# Exploring nanobody substitutions against an Hpt domain-containing protein

The target is an Hpt domain-containing protein from Desulfovibrionaceae: MKDKYVIVVDPVIAPIMPRYMELREQEHQDLMQALASGDPQQVALLGHRLKGTGASYGMDMLTELGTQLEQAGQTADLQTAEVVARRIRMFLDRIELVYPEGAP

The starting nanobody, numbered sequentially along its chain: QVQLVESGGGLVQAGGSLRLSCAASGFTGSIIYARWYRQAPGKEREWVAAITISTGSAYYADSVKGRFTISRDNAKNTVYLQMNSLKPEDTAVYYCNVIIRGPNGLARDYWGQGTQVTVSA

This is the structural model for those sequences.
Amino acid sequence: MKDKYVIVVDPVIAPIMPRYMELREQEHQDLMQALASGDPQQVALLGHRLKGTGASYGMDMLTELGTQLEQAGQTADLQTAEVVARRIRMFLDRIELVYPEGAP
Amino acid sequence: QVQLVESGGGLVQAGGSLRLSCAASGFTGSIIYARWYRQAPGKEREWVAAITISTGSAYYADSVKGRFTISRDNAKNTVYLQMNSLKPEDTAVYYCNVIIRGPNGLARDYWGQGTQVTVSA
Repeated sequence: MKDKYVIVVDPVIAPIMPRYMELREQEHQDLMQALASGDPQQVALLGHRLKGTGASYGMDMLTELGTQLEQAGQTADLQTAEVVARRIRMFLDRIELVYPEGAP
Repeated sequence: QVQLVESGGGLVQAGGSLRLSCAASGFTGSIIYARWYRQAPGKEREWVAAITISTGSAYYADSVKGRFTISRDNAKNTVYLQMNSLKPEDTAVYYCNVIIRGPNGLARDYWGQGTQVTVSA
């Protein structure tokens, strides 16, 4: 592997990690729709959701980005929200999940 | 430039022990995951053991469970493989592989050049 945001997946959450990642992709699509509609309240909600689950899945980057997104939505700063949305896209595009070999 | 220095290999009689070391240097950041592989002549490389550095959680191939122990010393950026009750079939070149996360959050893996372990009957 080379130049990826590597997450070493806790075996306890490994079975649900694919669904977790699928939801992050859907939520990013929802975020892009909220930005296109100029809906800062939806941006704040999506930031809150992203912030709330990042740490449990070993994704501190998503916790940080979710916090920034929520704040941008709360202040109707959609320029900042668009920048944060692009950072979320880059993270999701460059993530590499490492499942420990030999884990039960 | 990242350097991995493997050491501790050699010739040992069946039933004996060796401790392999893999010391990493020349980087900013931290090791987050480490693995040992081995390759006997004419065989495919096989996974032996792994450790998640932050938790110390260790994992083993069935062929070495109970005989080998992987560990780490985070202060020295060094990963170890303690090999006990060695058998002739453990004869192989052992390779260390580490994943290093840099200060920008991006990571990549690195390979050692290998150390020979030979177990005589």

All structures and effects on binding here come from computer prediction, not laboratory measurement.

## 1. R35M, R101S, L106E

The predicted effect of R35M, R101S and L106E on binding is strongly detrimental. In the parent sequence, Arg35 forms a salt bridge with target Glu101, Arg101 hydrogen-bonds to the target's Val6 backbone, and Leu106 rests against target Asp3, Lys4, Tyr5 and Arg94. With all three replaced, no reliable pose emerges. The parent stays, as it does unless a mutant improves on it.

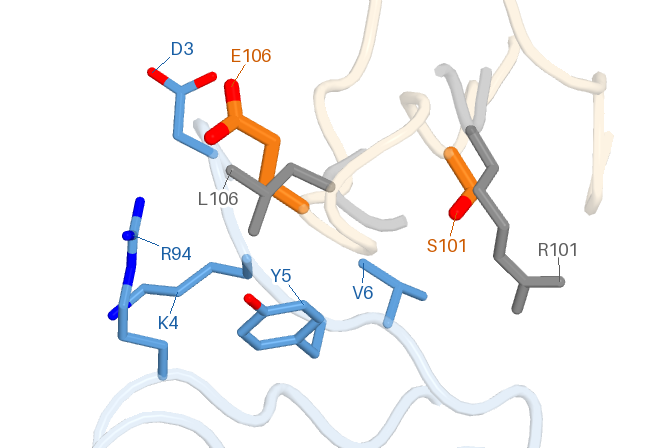
L106E and R101S overlaid on the parent's pose near target Asp3 to Val6, with old side chains gray, new ones orange and target residues blue. These views use one predicted model apiece and draw its polar contacts as dashes; the text goes by what most predictions agree on, which may be fewer bonds.

## 2. G105R, A107S

If we introduce G105R and A107S into CDR3, the model predicts tighter binding. Gly105 only grazes the target, whereas Arg105 lies against target Tyr5 and Met61 and forms salt bridges with Asp60 and Glu64. Ser107, like the alanine, contacts target Val6 and pairs with the Lys4 backbone. Reaching the acidic helix plausibly explains the gain, though neither substitution is tested alone. This mutant becomes the parent sequence.

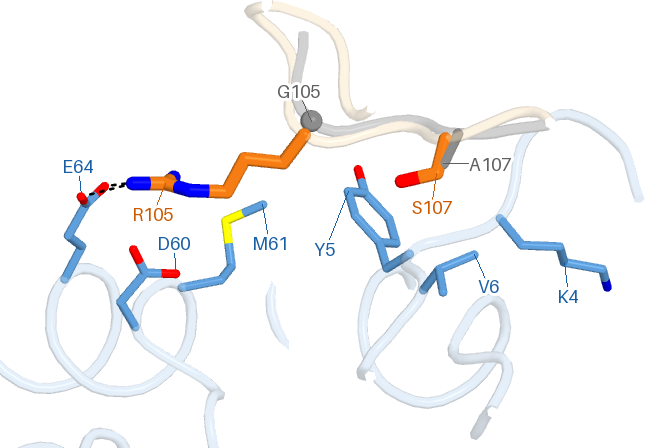
G105R and A107S with target Tyr5, Val6, Asp60, Met61 and Glu64.

## 3. Y33I, A50Q, R108N

For the Y33I, A50Q, R108N mutant, we'd expect binding to be much weaker than the parent's. Gln50 and Asn108 find new hydrogen bonds, but Ile33 loses the tyrosine's contact with target Val98 and its bonds to Glu101. The pose shifts, and binder Arg35 and Tyr37 also let go of that glutamate.

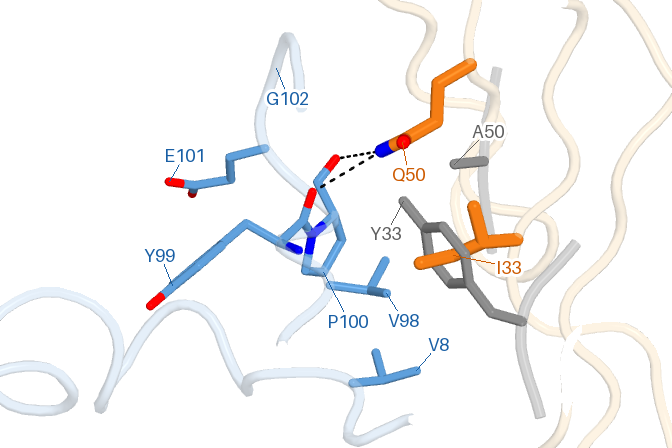
Y33I and A50Q with target Val8 and Val98 to Gly102.

## 4. A50Q, R108N

The computed effect of A50Q and R108N is also very unfavorable. Asn108 hydrogen-bonds to target Asp3. In CDR2, Gln50 now presses on target Pro100, while binder Tyr33 loses that proline and its bonds to Glu101. The glutamine may be crowding the tyrosine out.

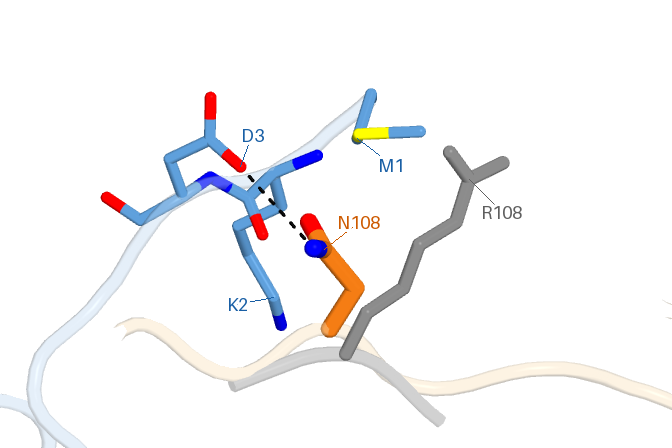
R108N with target Met1, Lys2 and Asp3.

## 5. I99L, R105F

With I99L and R105F, the prediction is much looser binding. Leu99 trades target Met1 for Val6. Phe105 still covers target Tyr5 and Met61, but an uncharged ring cannot form the salt bridges to Asp60 and Glu64, a likely part of the cost.

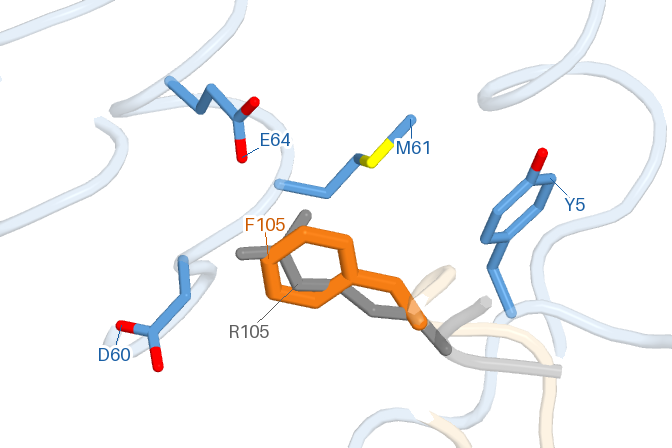
R105F with target Tyr5, Asp60, Met61 and Glu64.

## 6. R108N

For R108N alone, we'd expect stronger binding than the parent's. Arg108 hardly reaches the target, while Asn108 sits against target Lys2 and hydrogen-bonds to Asp3 through both its side chain and backbone. Binder Asp109 also gains a backbone bond with target Met1. A short, neutral amide seems to suit this spot beside a lysine, which points to A50Q as the liability in mutant 4. R108N joins the parent sequence.

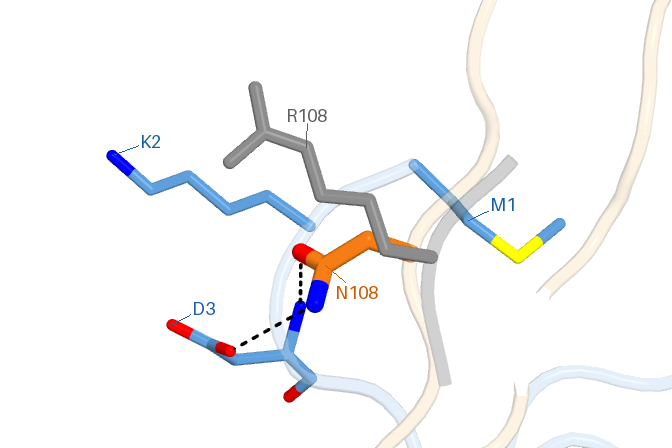
R108N with target Met1, Lys2 and Asp3.

## 7. R35F

The modelled effect of R35F in CDR1 is severely detrimental, leaving no dependable pose. In the current parent, Arg35 merely brushes target Pro104, so its contacts don't explain so large a loss.

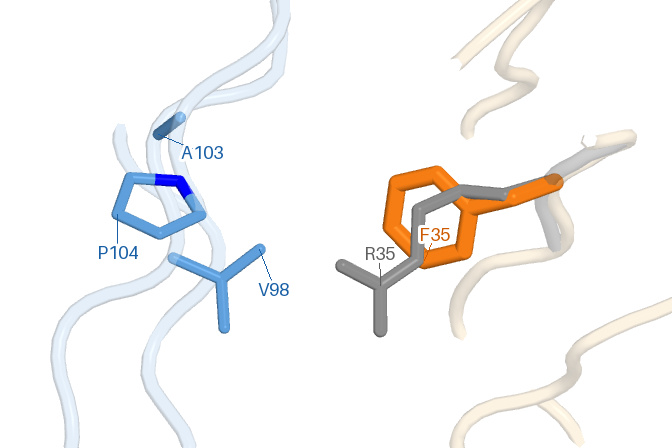
R35F overlaid on the parent's pose near target Val98, Ala103 and Pro104.

## 8. T52Y, R105W, N108W

If we introduce T52Y, R105W and N108W, predicted binding becomes far looser. Tyr52 spreads across target Val8 to Pro11, and Trp105 reaches target Phe91 and Arg94. However, the pose moves, the salt bridge to target Glu64 disappears, and Trp108 keeps none of the asparagine's contacts. The extra aromatic surface apparently cannot compensate.

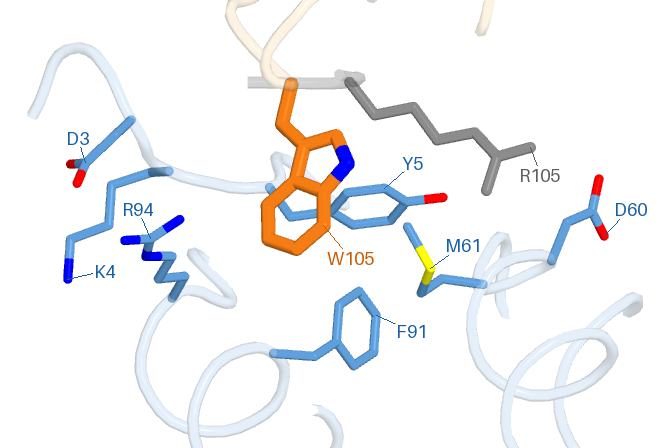
R105W with target Tyr5, Met61, Phe91 and Arg94.

## 9. Y33L

For the Y33L mutant, we'd expect weaker binding than the parent's. Leu33 still touches target Val8 and Pro100, but gives up Val98 and the tyrosine's hydrogen bond to the Pro100 backbone. Poorer coverage of this hydrophobic patch may outweigh the new bonds that binder Arg35 and Tyr37 make.

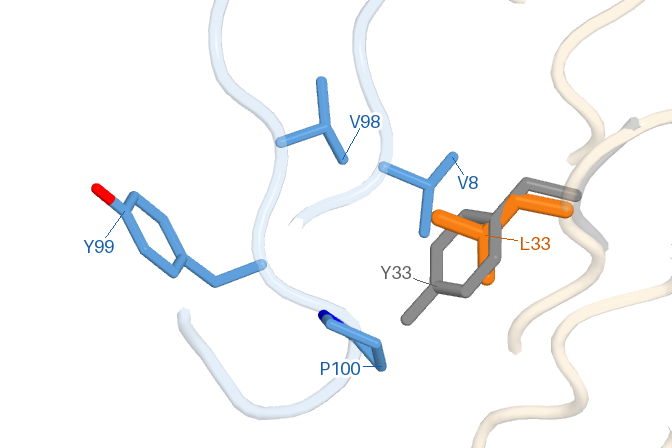
Y33L with target Val8, Val98, Tyr99 and Pro100.

## 10. Y33I, A50Q, T52V

The predicted effect of Y33I, A50Q and T52V is favorable. Ile33 contacts target Val8 and Val98, Gln50 hydrogen-bonds to the target backbone at Pro100 and Gly102, and Val52 settles onto target Val8 and Pro100, which threonine only skimmed.

This sequence differs from mutant 3 by T52V alone, so the valine makes the difference in this combination. Swapping threonine's hydroxyl for a methyl probably completes the hydrophobic patch. All three substitutions enter the parent sequence.

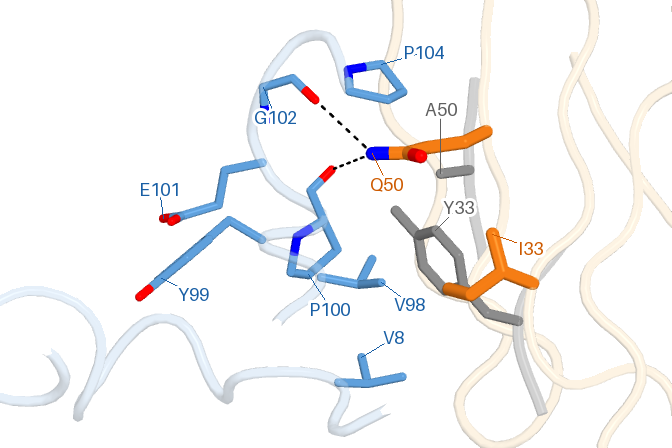
Y33I and A50Q with target Val8, Val98, Pro100 and Gly102.

## 11. D109E

With D109E, predicted binding holds steady. Glu109 packs less against target Met1 but keeps the aspartate's charge and its hydrogen bonds to that residue's backbone, which may be what counts. The parent keeps Asp109.

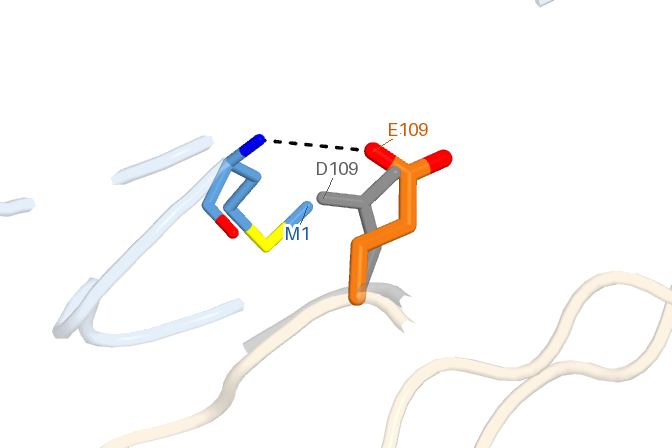
D109E with target Met1.

## 12. I33L, I99L, D109G

For the I33L, I99L, D109G mutant, we'd expect far weaker binding than the parent's, and no trustworthy pose is found. The substitutions reshape the side chains on target Val8, Val98 and Met1 and put a flexible glycine where backbones pair. Their separate costs are unknown.

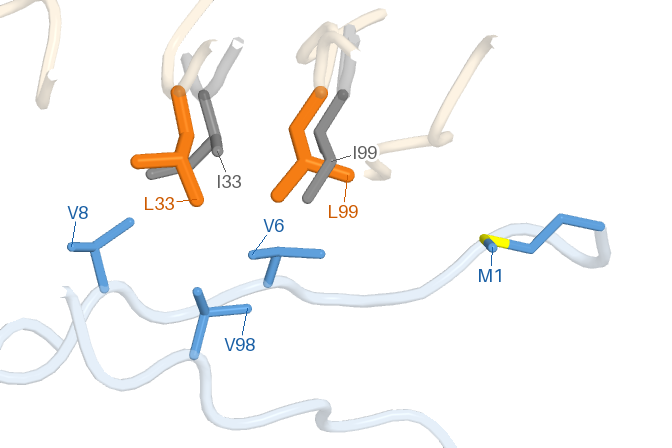
I33L and I99L with target Met1, Val6, Val8 and Val98.

## 13. S107D, N108L, D109Y

The computed effect of S107D, N108L and D109Y is heavily detrimental, with no convincing pose. The original residues run along target Met1 to Lys4. Leucine cannot make the asparagine's side-chain hydrogen bonds, and Asp107 would put a charge beside hydrophobic target Val6; either could contribute.

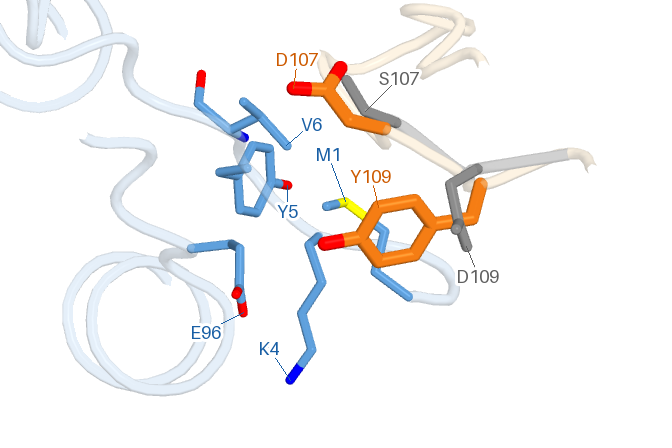
S107D and D109Y overlaid on the parent's pose near target Met1, Lys4, Val6 and Glu96.

## 14. Q50Y, R105M, S107W

If we introduce Q50Y, R105M and S107W, the model gives much looser binding and no settled pose. The mutant removes the amide bonded to target Pro100 and Gly102, and the charge paired with target Glu64. Tryptophan may also be too bulky for the serine's place against target Val6.

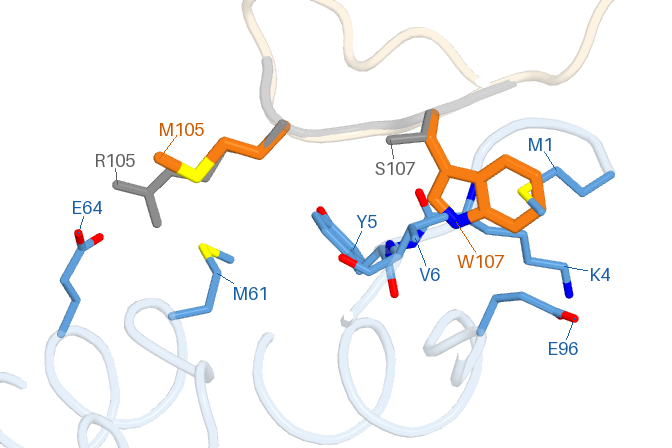
S107W and R105M overlaid on the parent's pose near target Tyr5, Val6, Met61 and Glu64.

## 15. I99D, N108S

For the I99D, N108S mutant, we'd expect binding well below the parent's. Asp99 loses target Met1 and sits loosely by Val6 and Val98, probably poor company for a charge. Ser108 retains a bond to target Asp3 but loses Lys2, and binder Ile33 comes away from both target valines it covered.

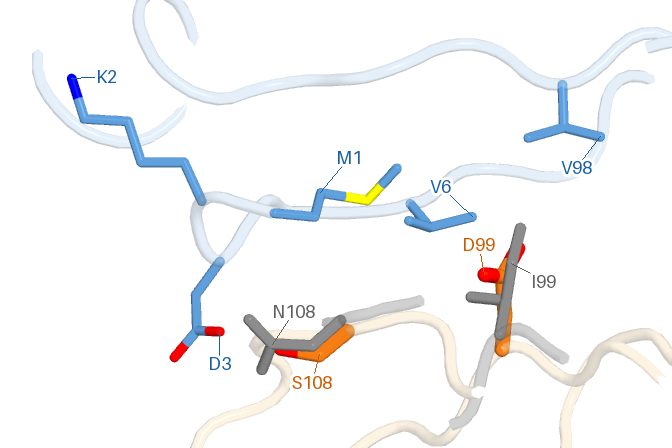
I99D and N108S with target Met1 to Asp3, Val6 and Val98.

## 16. R35K, D109F

The predicted effect of R35K and D109F is sharply unfavorable, and the pose is unresolved. Lysine keeps the charge but not the shape of Arg35, which now rests on target Pro104. Phenylalanine cannot make the aspartate's side-chain bond to target Met1. Either change could be responsible.

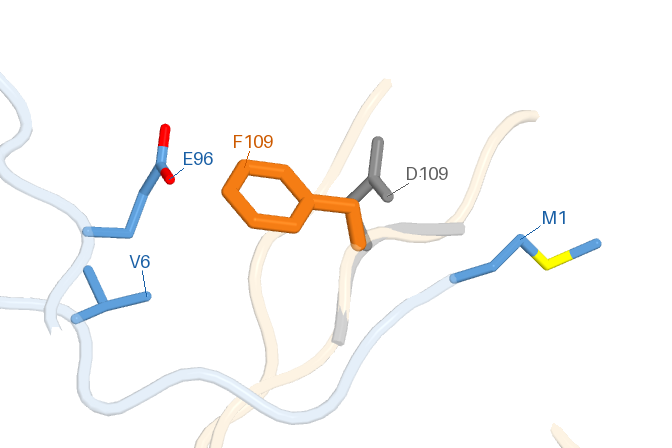
D109F with target Met1, Val6 and Glu96.

## 17. V52S, R105L, N108T

With V52S, R105L and N108T, modelled binding is far looser. Ser52 leaves target Val8 and Pro100, Leu105 loses target Met61 and the Glu64 salt bridge, and Thr108 bonds to target Asp3 only at its backbone. Three contact sites erode together, so none can take sole blame.

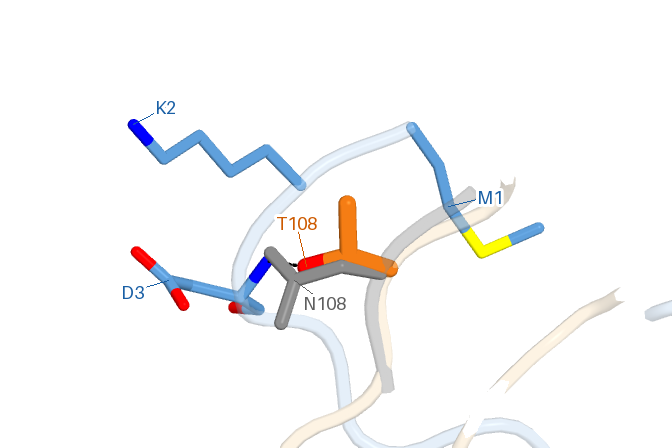
N108T with target Met1, Lys2 and Asp3.

## What the target wants from a binder

The best design is mutant 10, carrying Y33I, A50Q, T52V, G105R, A107S and R108N. It has a confidently modelled interface and is predicted to bind far better than the starting nanobody.

Its sequence: QVQLVESGGGLVQAGGSLRLSCAASGFTGSIIIARWYRQAPGKEREWVAQIVISTGSAYYADSVKGRFTISRDNAKNTVYLQMNSLKPEDTAVYYCNVIIRGPNRLSNDYWGQGTQVTVSA

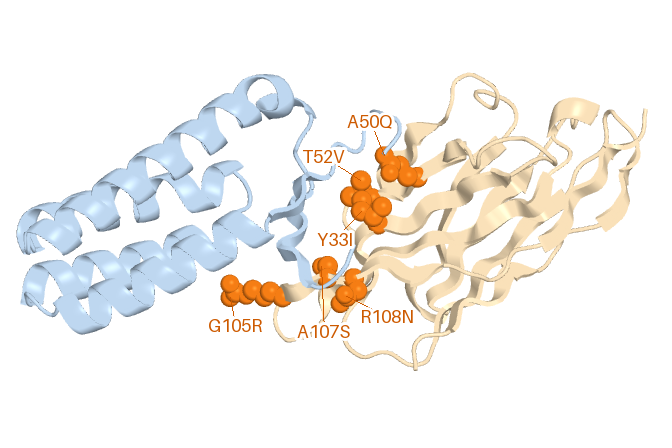
The final complex, with the target pale blue, the binder pale orange and side chains that differ from the start as orange spheres.

The predictions favor a CDR3 that follows the target's N-terminal backbone. Binder Ser107 and Asp109 pair with it, Arg101 bonds to it at Val6, and Ile99 and Leu106 pack alongside. Small residues suit binder position 107, asparagine suits 108, and either acidic residue suits 109. At 105, the favored choice is arginine, which lies across target Tyr5 and Met61 and reaches Glu64.

On the target's Val8, Val98 and Pro100 patch, the model prefers branched hydrophobic side chains, binder Ile33 and Val52, with Gln50 bonding to the nearby target backbone. These belong together, since Gln50 fares poorly in the mutants lacking Val52. Binder Arg35, Trp47 and Tyr59 hold the target's C-terminal tail.

The predictions argue against phenylalanine at binder position 35 and leucine at 33. More tentatively, because these changes come in combinations, they disfavor losing the charge at 105, replacing Ile99, and placing bulky hydrophobic residues at 107 to 109.